Researcher: The target is 5-carboxymethyl-2-hydroxymuconate isomerase from Micromonosporaceae.

Target sequence: MPQIVVSYSADLEAHLDRAGFARKLHESASPMINAKLQDFKTRFLPIGEYVIGTGEESDRLLHVDFGLLDGRTEEIRERVGELVLELLRESLAEDAPPPVHITVEVREMHRGSFRKHITG

Starting minibinder: MAALERELRRLVAEFERFRAEYARNGFTPEFGRRLKAFSREIDAFVRRARREGFPSPELRALIEGVDALQGPGND

Co-folded model of the target and the binder:
Amino acid sequence: MPQIVVSYSADLEAHLDRAGFARKLHESASPMINAKLQDFKTRFLPIGEYVIGTGEESDRLLHVDFGLLDGRTEEIRERVGELVLELLRESLAEDAPPPVHITVEVREMHRGSFRKHITG
Amino acid sequence: MAALERELRRLVAEFERFRAEYARNGFTPEFGRRLKAFSREIDAFVRRARREGFPSPELRALIEGVDALQGPGND
């Protein structure tokens, strides 16, 4: 059930290996959090308008919200955050225009209200 | 350190009861609520252990065991 949202400054698109990031994240996180590969859902949201700080610079953002069902320990949530940051840094090309603000949040999803259905 | 070791043994014994219950009954909503509360108890113990310099391979194994029972495979 991991629900993963990658928000990024739209002009980073040519500098971010999105498919590689998702594949590596799903493969690495699956055994770490004991989740099936098929349950990982990563989406990419290019952001055309945003403000960082005062808005006076040409800074860029790259943020991941990694949602996972509640009940796991803080230690595992911390390890997931570290993994995501590492993979983001690896997936962003060295020639991406600096500075890029790379951030990660691991969010607990409410297990009691979560519902899922796969058609077909 | 004797108090921390005693508490860790208590937590391990408690976890073994969760594992036995899981093997018998699977993952029910009530089981999930109790295991979540237990994971919060483990979080508090880990914070205490970090403050007092109590590294333990057994604590790491306990954390891994708890998290394995709460994985999305039990949806």

All structures and binding effects here are computed, not measured.

What happens with R19E and N74D in the binder?

Modeller: Predicted binding is stronger. Binder N74 had no lasting contact, whereas D74 rests against target L69 and forms salt bridges with target R72 and R111. Position 19 stays off the interface, so the acid between the arginines is the likelier cause, though the mutations are not separated. This variant becomes the parent.

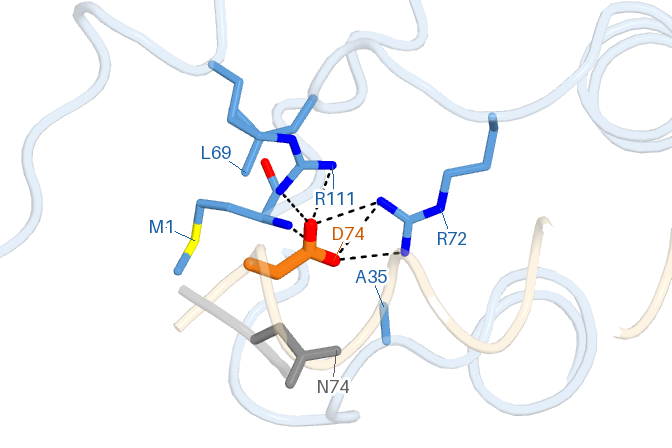
N74D near target L69, R72 and R111, with the old binder overlaid on the new pose, the old side chain gray, the new one orange and target residues blue. Dashes in these pictures mark polar contacts in a single prediction; the text goes by what most predictions agree on, which may be fewer bonds.

Researcher: And adding P29R and Q70Y?

Modeller: They are predicted to improve binding, and both carry forward. Binder R29, in helix 2, makes a new hydrogen bond to the backbone of target G112, despite the like charge of target R115 nearby. In the binder's terminal loop, Y70 keeps the glutamine's hydrogen bond to the target G71 backbone and its packing against target G71 and R72. The ring may offer a broader surface, but either mutation could be responsible.

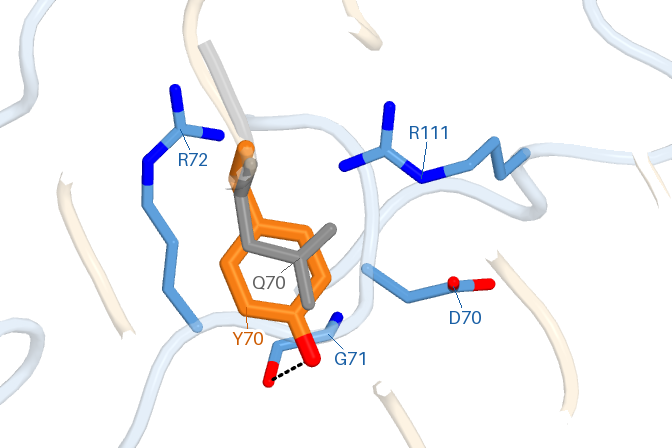
Q70Y beside target D70, G71, R72 and R111.

Researcher: What about Y70A with G71A?

Modeller: Predicted binding is reduced, so the parent stays. Binder A70 still touches target G71 and R72 and gains a backbone hydrogen bond to target R111, but loses the one to target G71. Binder A71 presses against target N34, while binder A68 loses its hydrogen bond there. The loop may sit less well.

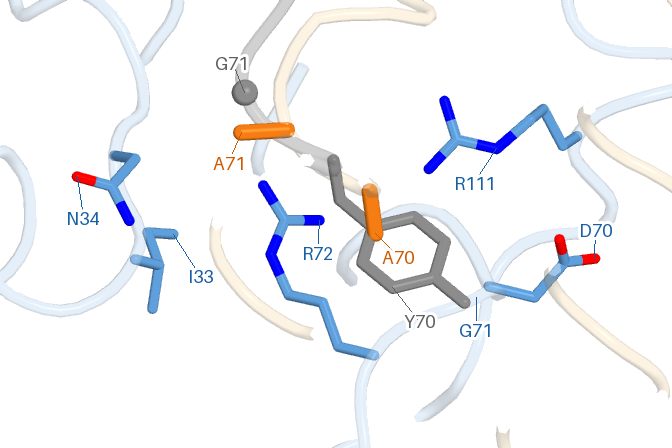
Y70A and G71A with target N34, G71, R72 and R111.

Researcher: Suppose Y70A is paired with K36A.

Modeller: That is predicted to destabilize the complex greatly. Binder K36, in helix 2, lay along target D70 and G71 and formed a salt bridge with that aspartate. Alanine is uncharged and hardly reaches them. With binder Y70 and S39 no longer hydrogen bonding to target G71, the grip on this target loop probably loosens.

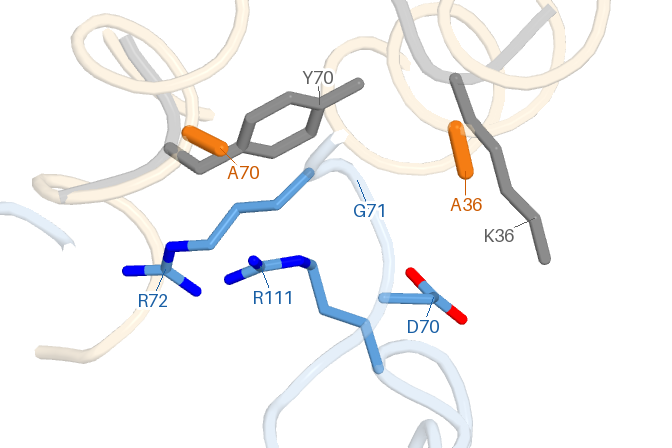
Y70A and K36A around target D70, G71, R72 and R111.

Researcher: How do R40D and G71N fare?

Modeller: Predicted binding is much weaker, and the binder cannot be placed reliably. Binder R40 hydrogen bonded to the backbone of target G71 and R72, where a short acid is a poor substitute. Asparagine might also crowd the spot where binder G71 skims target N34 and R72. Both explanations are guesses.

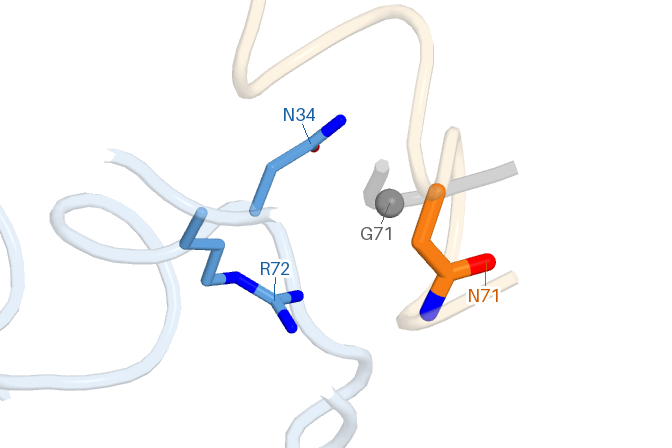
G71N near target N34 and R72.

Researcher: What do K36E and D67V do?

Modeller: They are predicted to impair binding severely, leaving no trustworthy model of the complex. A glutamate at binder position 36 would face target D70 with a like charge. Binder D67, in helix 3, hydrogen bonded to both the side chain and backbone of target T73, which valine's side chain cannot do. Either could be costly.

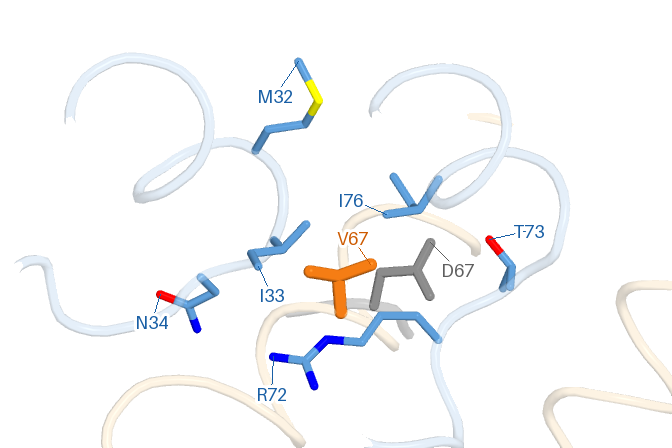
D67V near target R72, T73 and I76.

Researcher: And I63Q together with D67S?

Modeller: Predicted binding is essentially unchanged, and the parent is kept. Binder S67 gives up the aspartate's hydrogen bonds to target T73. However, binder Q63 retains the isoleucine's packing against target T73 and E75 and adds hydrogen bonds to both. It may compensate, suggesting that the threonine's polar partner can come from either position.

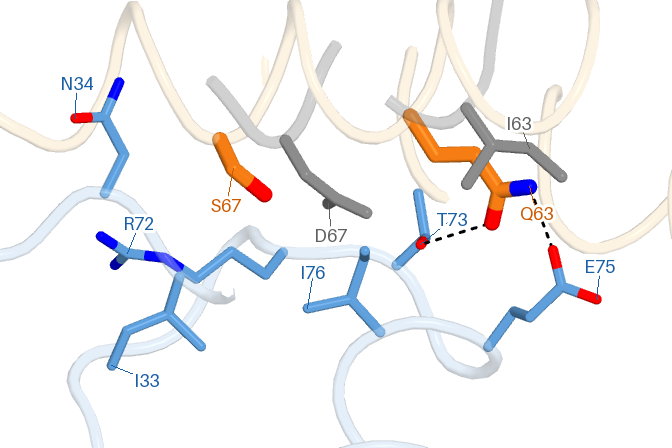
D67S and I63Q around target T73, E75 and I76.

Researcher: What follows from R50N and P72L?

Modeller: Predicted binding falls sharply. Binder R50, in helix 2, formed salt bridges with target E75 and E78, and the short, neutral asparagine engages neither. Binder residue 72 only grazes target N34 before and after. The lost charge pairing is the plainer explanation, although removing proline could also loosen the binder's loop.

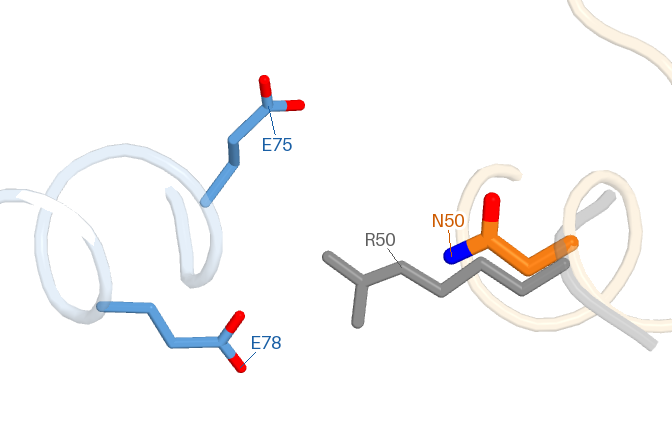
R50N opposite target E75 and E78.

Researcher: How about Y70D and D75N?

Modeller: The pair is predicted to destabilize the complex severely, and its arrangement becomes uncertain. At binder position 70, aspartate would remove the ring lying against target G71 and R72 and bring negative charge near target D70. Neutralizing binder D75 would remove a salt bridge with target K36, but also a like charge near target D39, so its share is unclear.

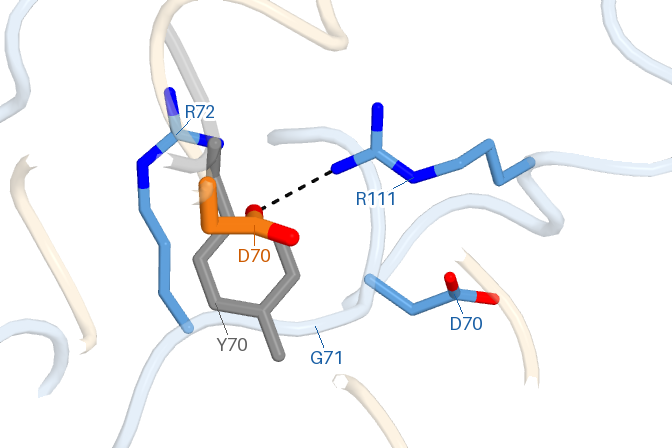
Y70D near target D70, G71, R72 and R111.

Researcher: Take R29P, D43E and G71M.

Modeller: Predicted binding is far weaker, with no dependable placement. Binder D43, in helix 2, nestled against target T73 and E74 and hydrogen bonded to the latter's backbone. The longer glutamate might overshoot. Methionine adds bulk to the binder's loop, and proline forfeits the arginine's bond to target G112. The effects cannot be disentangled.

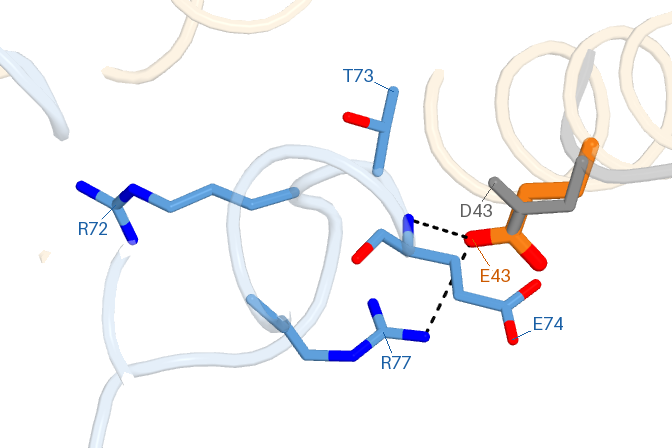
D43E near target T73, E74 and R77.

Researcher: What if D43E comes with R29L and D74M?

Modeller: Again predicted binding is greatly reduced and the pose is unresolved. Methionine cannot replace binder D74's salt bridges to target R72 and R111, nor can leucine's side chain hydrogen bond to target G112. D43E is common to this variant and the previous one, which makes it suspect without isolating it.

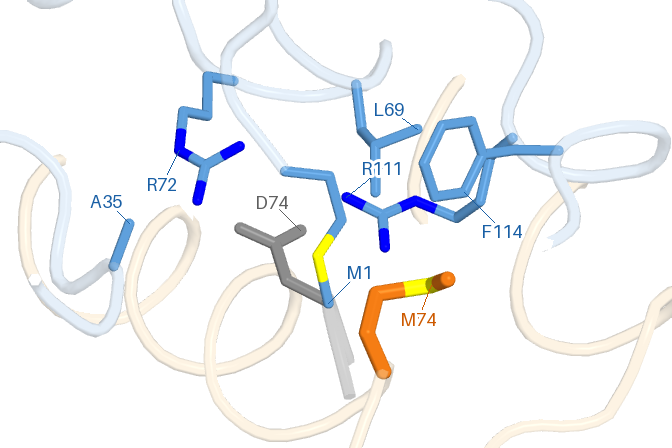
D74M among target L69, R72, R111 and F114.

Researcher: And D43T, D67E and D75Q?

Modeller: These are predicted to impair binding heavily, with no reliable geometry to inspect. Binder D43 and D67 hydrogen bonded to the backbone at target E74 and T73, respectively. Such bonds depend on reach and angle, so altering both side chains may dislodge the binder. Binder Q75 also lacks the charge to pair with target K36.

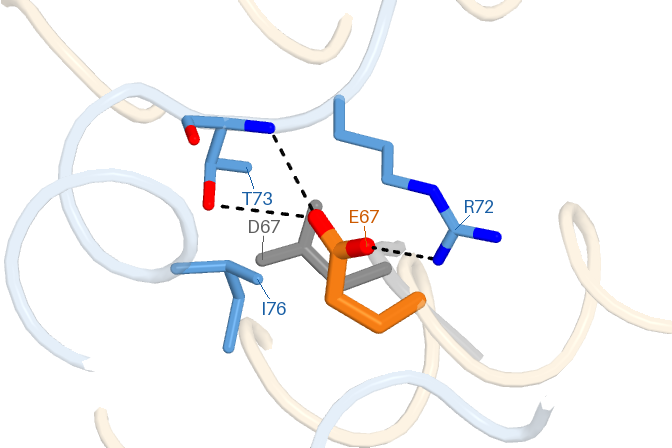
D67E beside target R72, T73 and I76.

Researcher: What about combining K36A, Y70A and G71A?

Modeller: Predicted binding is much weaker than the parent's. The binder loses its salt bridge to target D70, residue 70's hydrogen bond to target G71 and A68's to target N34. Y70A and G71A alone cost less, so this comparison does single out the lysine as valuable, presumably through its charge and reach.

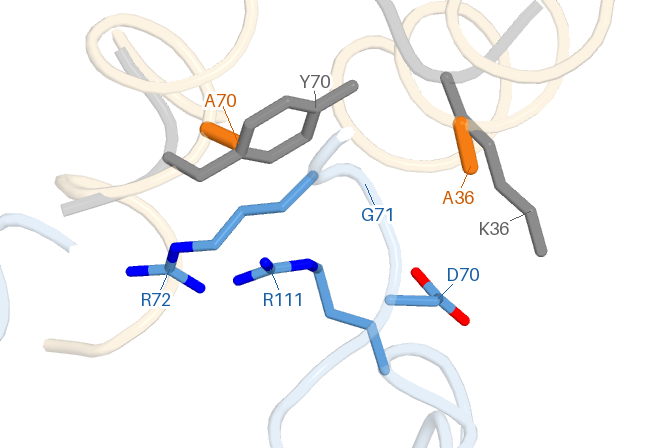
Y70A and K36A beside target D70, G71, R72 and R111.

Researcher: How do M1H, V46T and E58A compare?

Modeller: Predicted binding is improved, making this the new parent. Binder positions 1 and 58 make no lasting target contact, and T46, like the valine, only brushes target E75. Elsewhere, binder Y70 gains a backbone hydrogen bond to target N34 and contact with target R111, while other contacts lapse. The mutated residues' own contacts do not explain the gain.

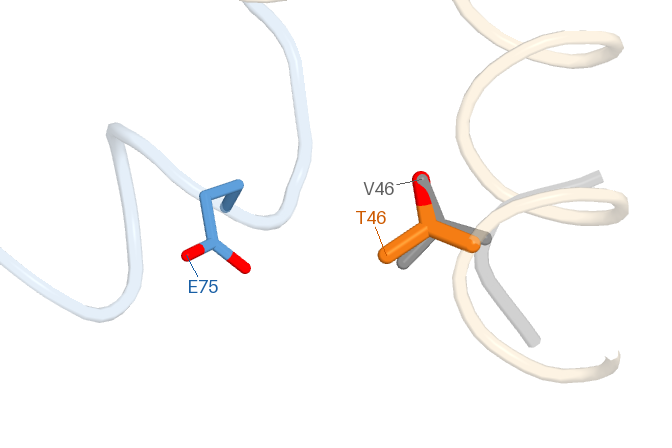
V46T near target E75.

Researcher: On that parent, what do K36L and G71A do?

Modeller: They are predicted to destabilize the complex. Binder L36 scarcely meets target D70 and G71 and cannot form the salt bridge. Binder A71 leans on target N34, and binder D67 loses its hold on target T73, suggesting a wider shift.

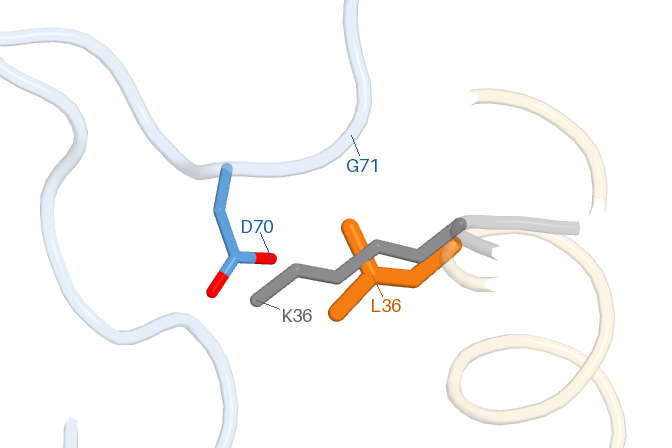
K36L beside target D70 and G71.

Researcher: And Y70A with G71A in this background?

Modeller: Predicted binding is weaker here too. Binder residue 70 trades its hydrogen bonds to target N34 and G71 for one to target R111, and A71 contacts target N34. Binder S39 and A68 lose their hydrogen bonds to target G71 and N34, as in the earlier background, again suggesting a poorer fit.

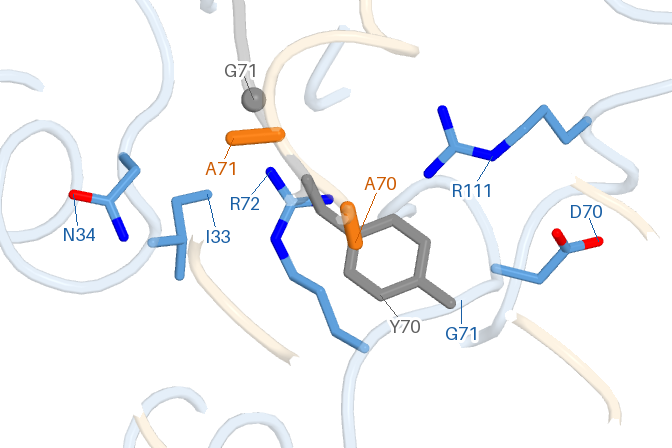
Y70A and G71A near target N34, G71, R72 and R111.

Researcher: What about K36L with Y70A?

Modeller: This variant is predicted to impair binding. Binder L36 touches target D70 without pairing with its charge, and A70 keeps contact with target R72 but lets go of target G71. New bonds from the binder's tail to target M1, K36 and R111 apparently do not compensate.

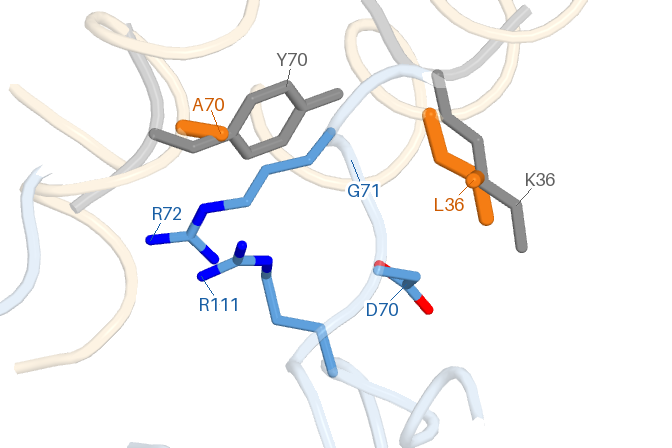
Y70A and K36L around target D70, G71, R72 and R111.

Researcher: Which design is best overall?

Modeller: The current parent, carrying M1H, R19E, P29R, V46T, E58A, Q70Y and N74D. Its predicted binding is far stronger than the starting design's, and its interface is modelled with confidence.

Final sequence: HAALERELRRLVAEFERFEAEYARNGFTREFGRRLKAFSREIDAFTRRARREGFPSPALRALIEGVDALYGPGDD

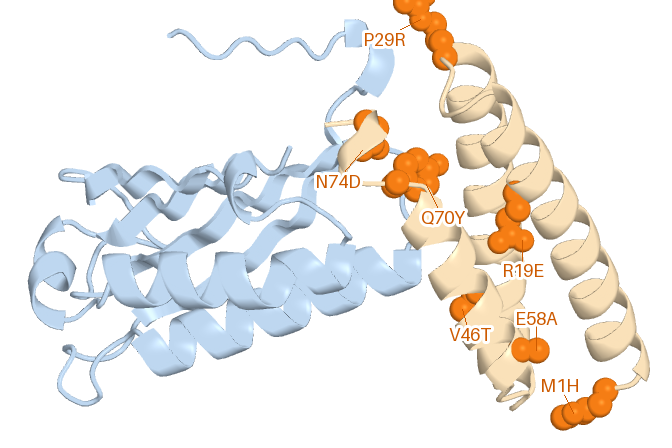
The final complex, with the target pale blue, the binder pale orange and side chains that differ from the start as orange spheres.

Researcher: What does this target want from a binder?

Modeller: The predictions favor a close, charge-matched grip on the target stretch from D70 to E78. On the binder, that means lysine at 36 for target D70, arginines at 47 and 50 for target E74, E75 and E78, and aspartate at 74 for target R111. They favor tyrosine at binder position 70, against target G71, R72 and R111, with glycine following it. Binder S39 and D43 supply short polar side chains for the target backbone. Target T73 takes its hydrogen bonds from binder D67, or about equally well from Q63 when 67 is serine.

The predictions argue against removing the positive charge at binder positions 36, 40 or 50, replacing the tyrosine with alanine or aspartate, enlarging the binder's G71, or altering its D43. Most of those warnings rest on combined mutations, with the lysine at 36 the best supported individually.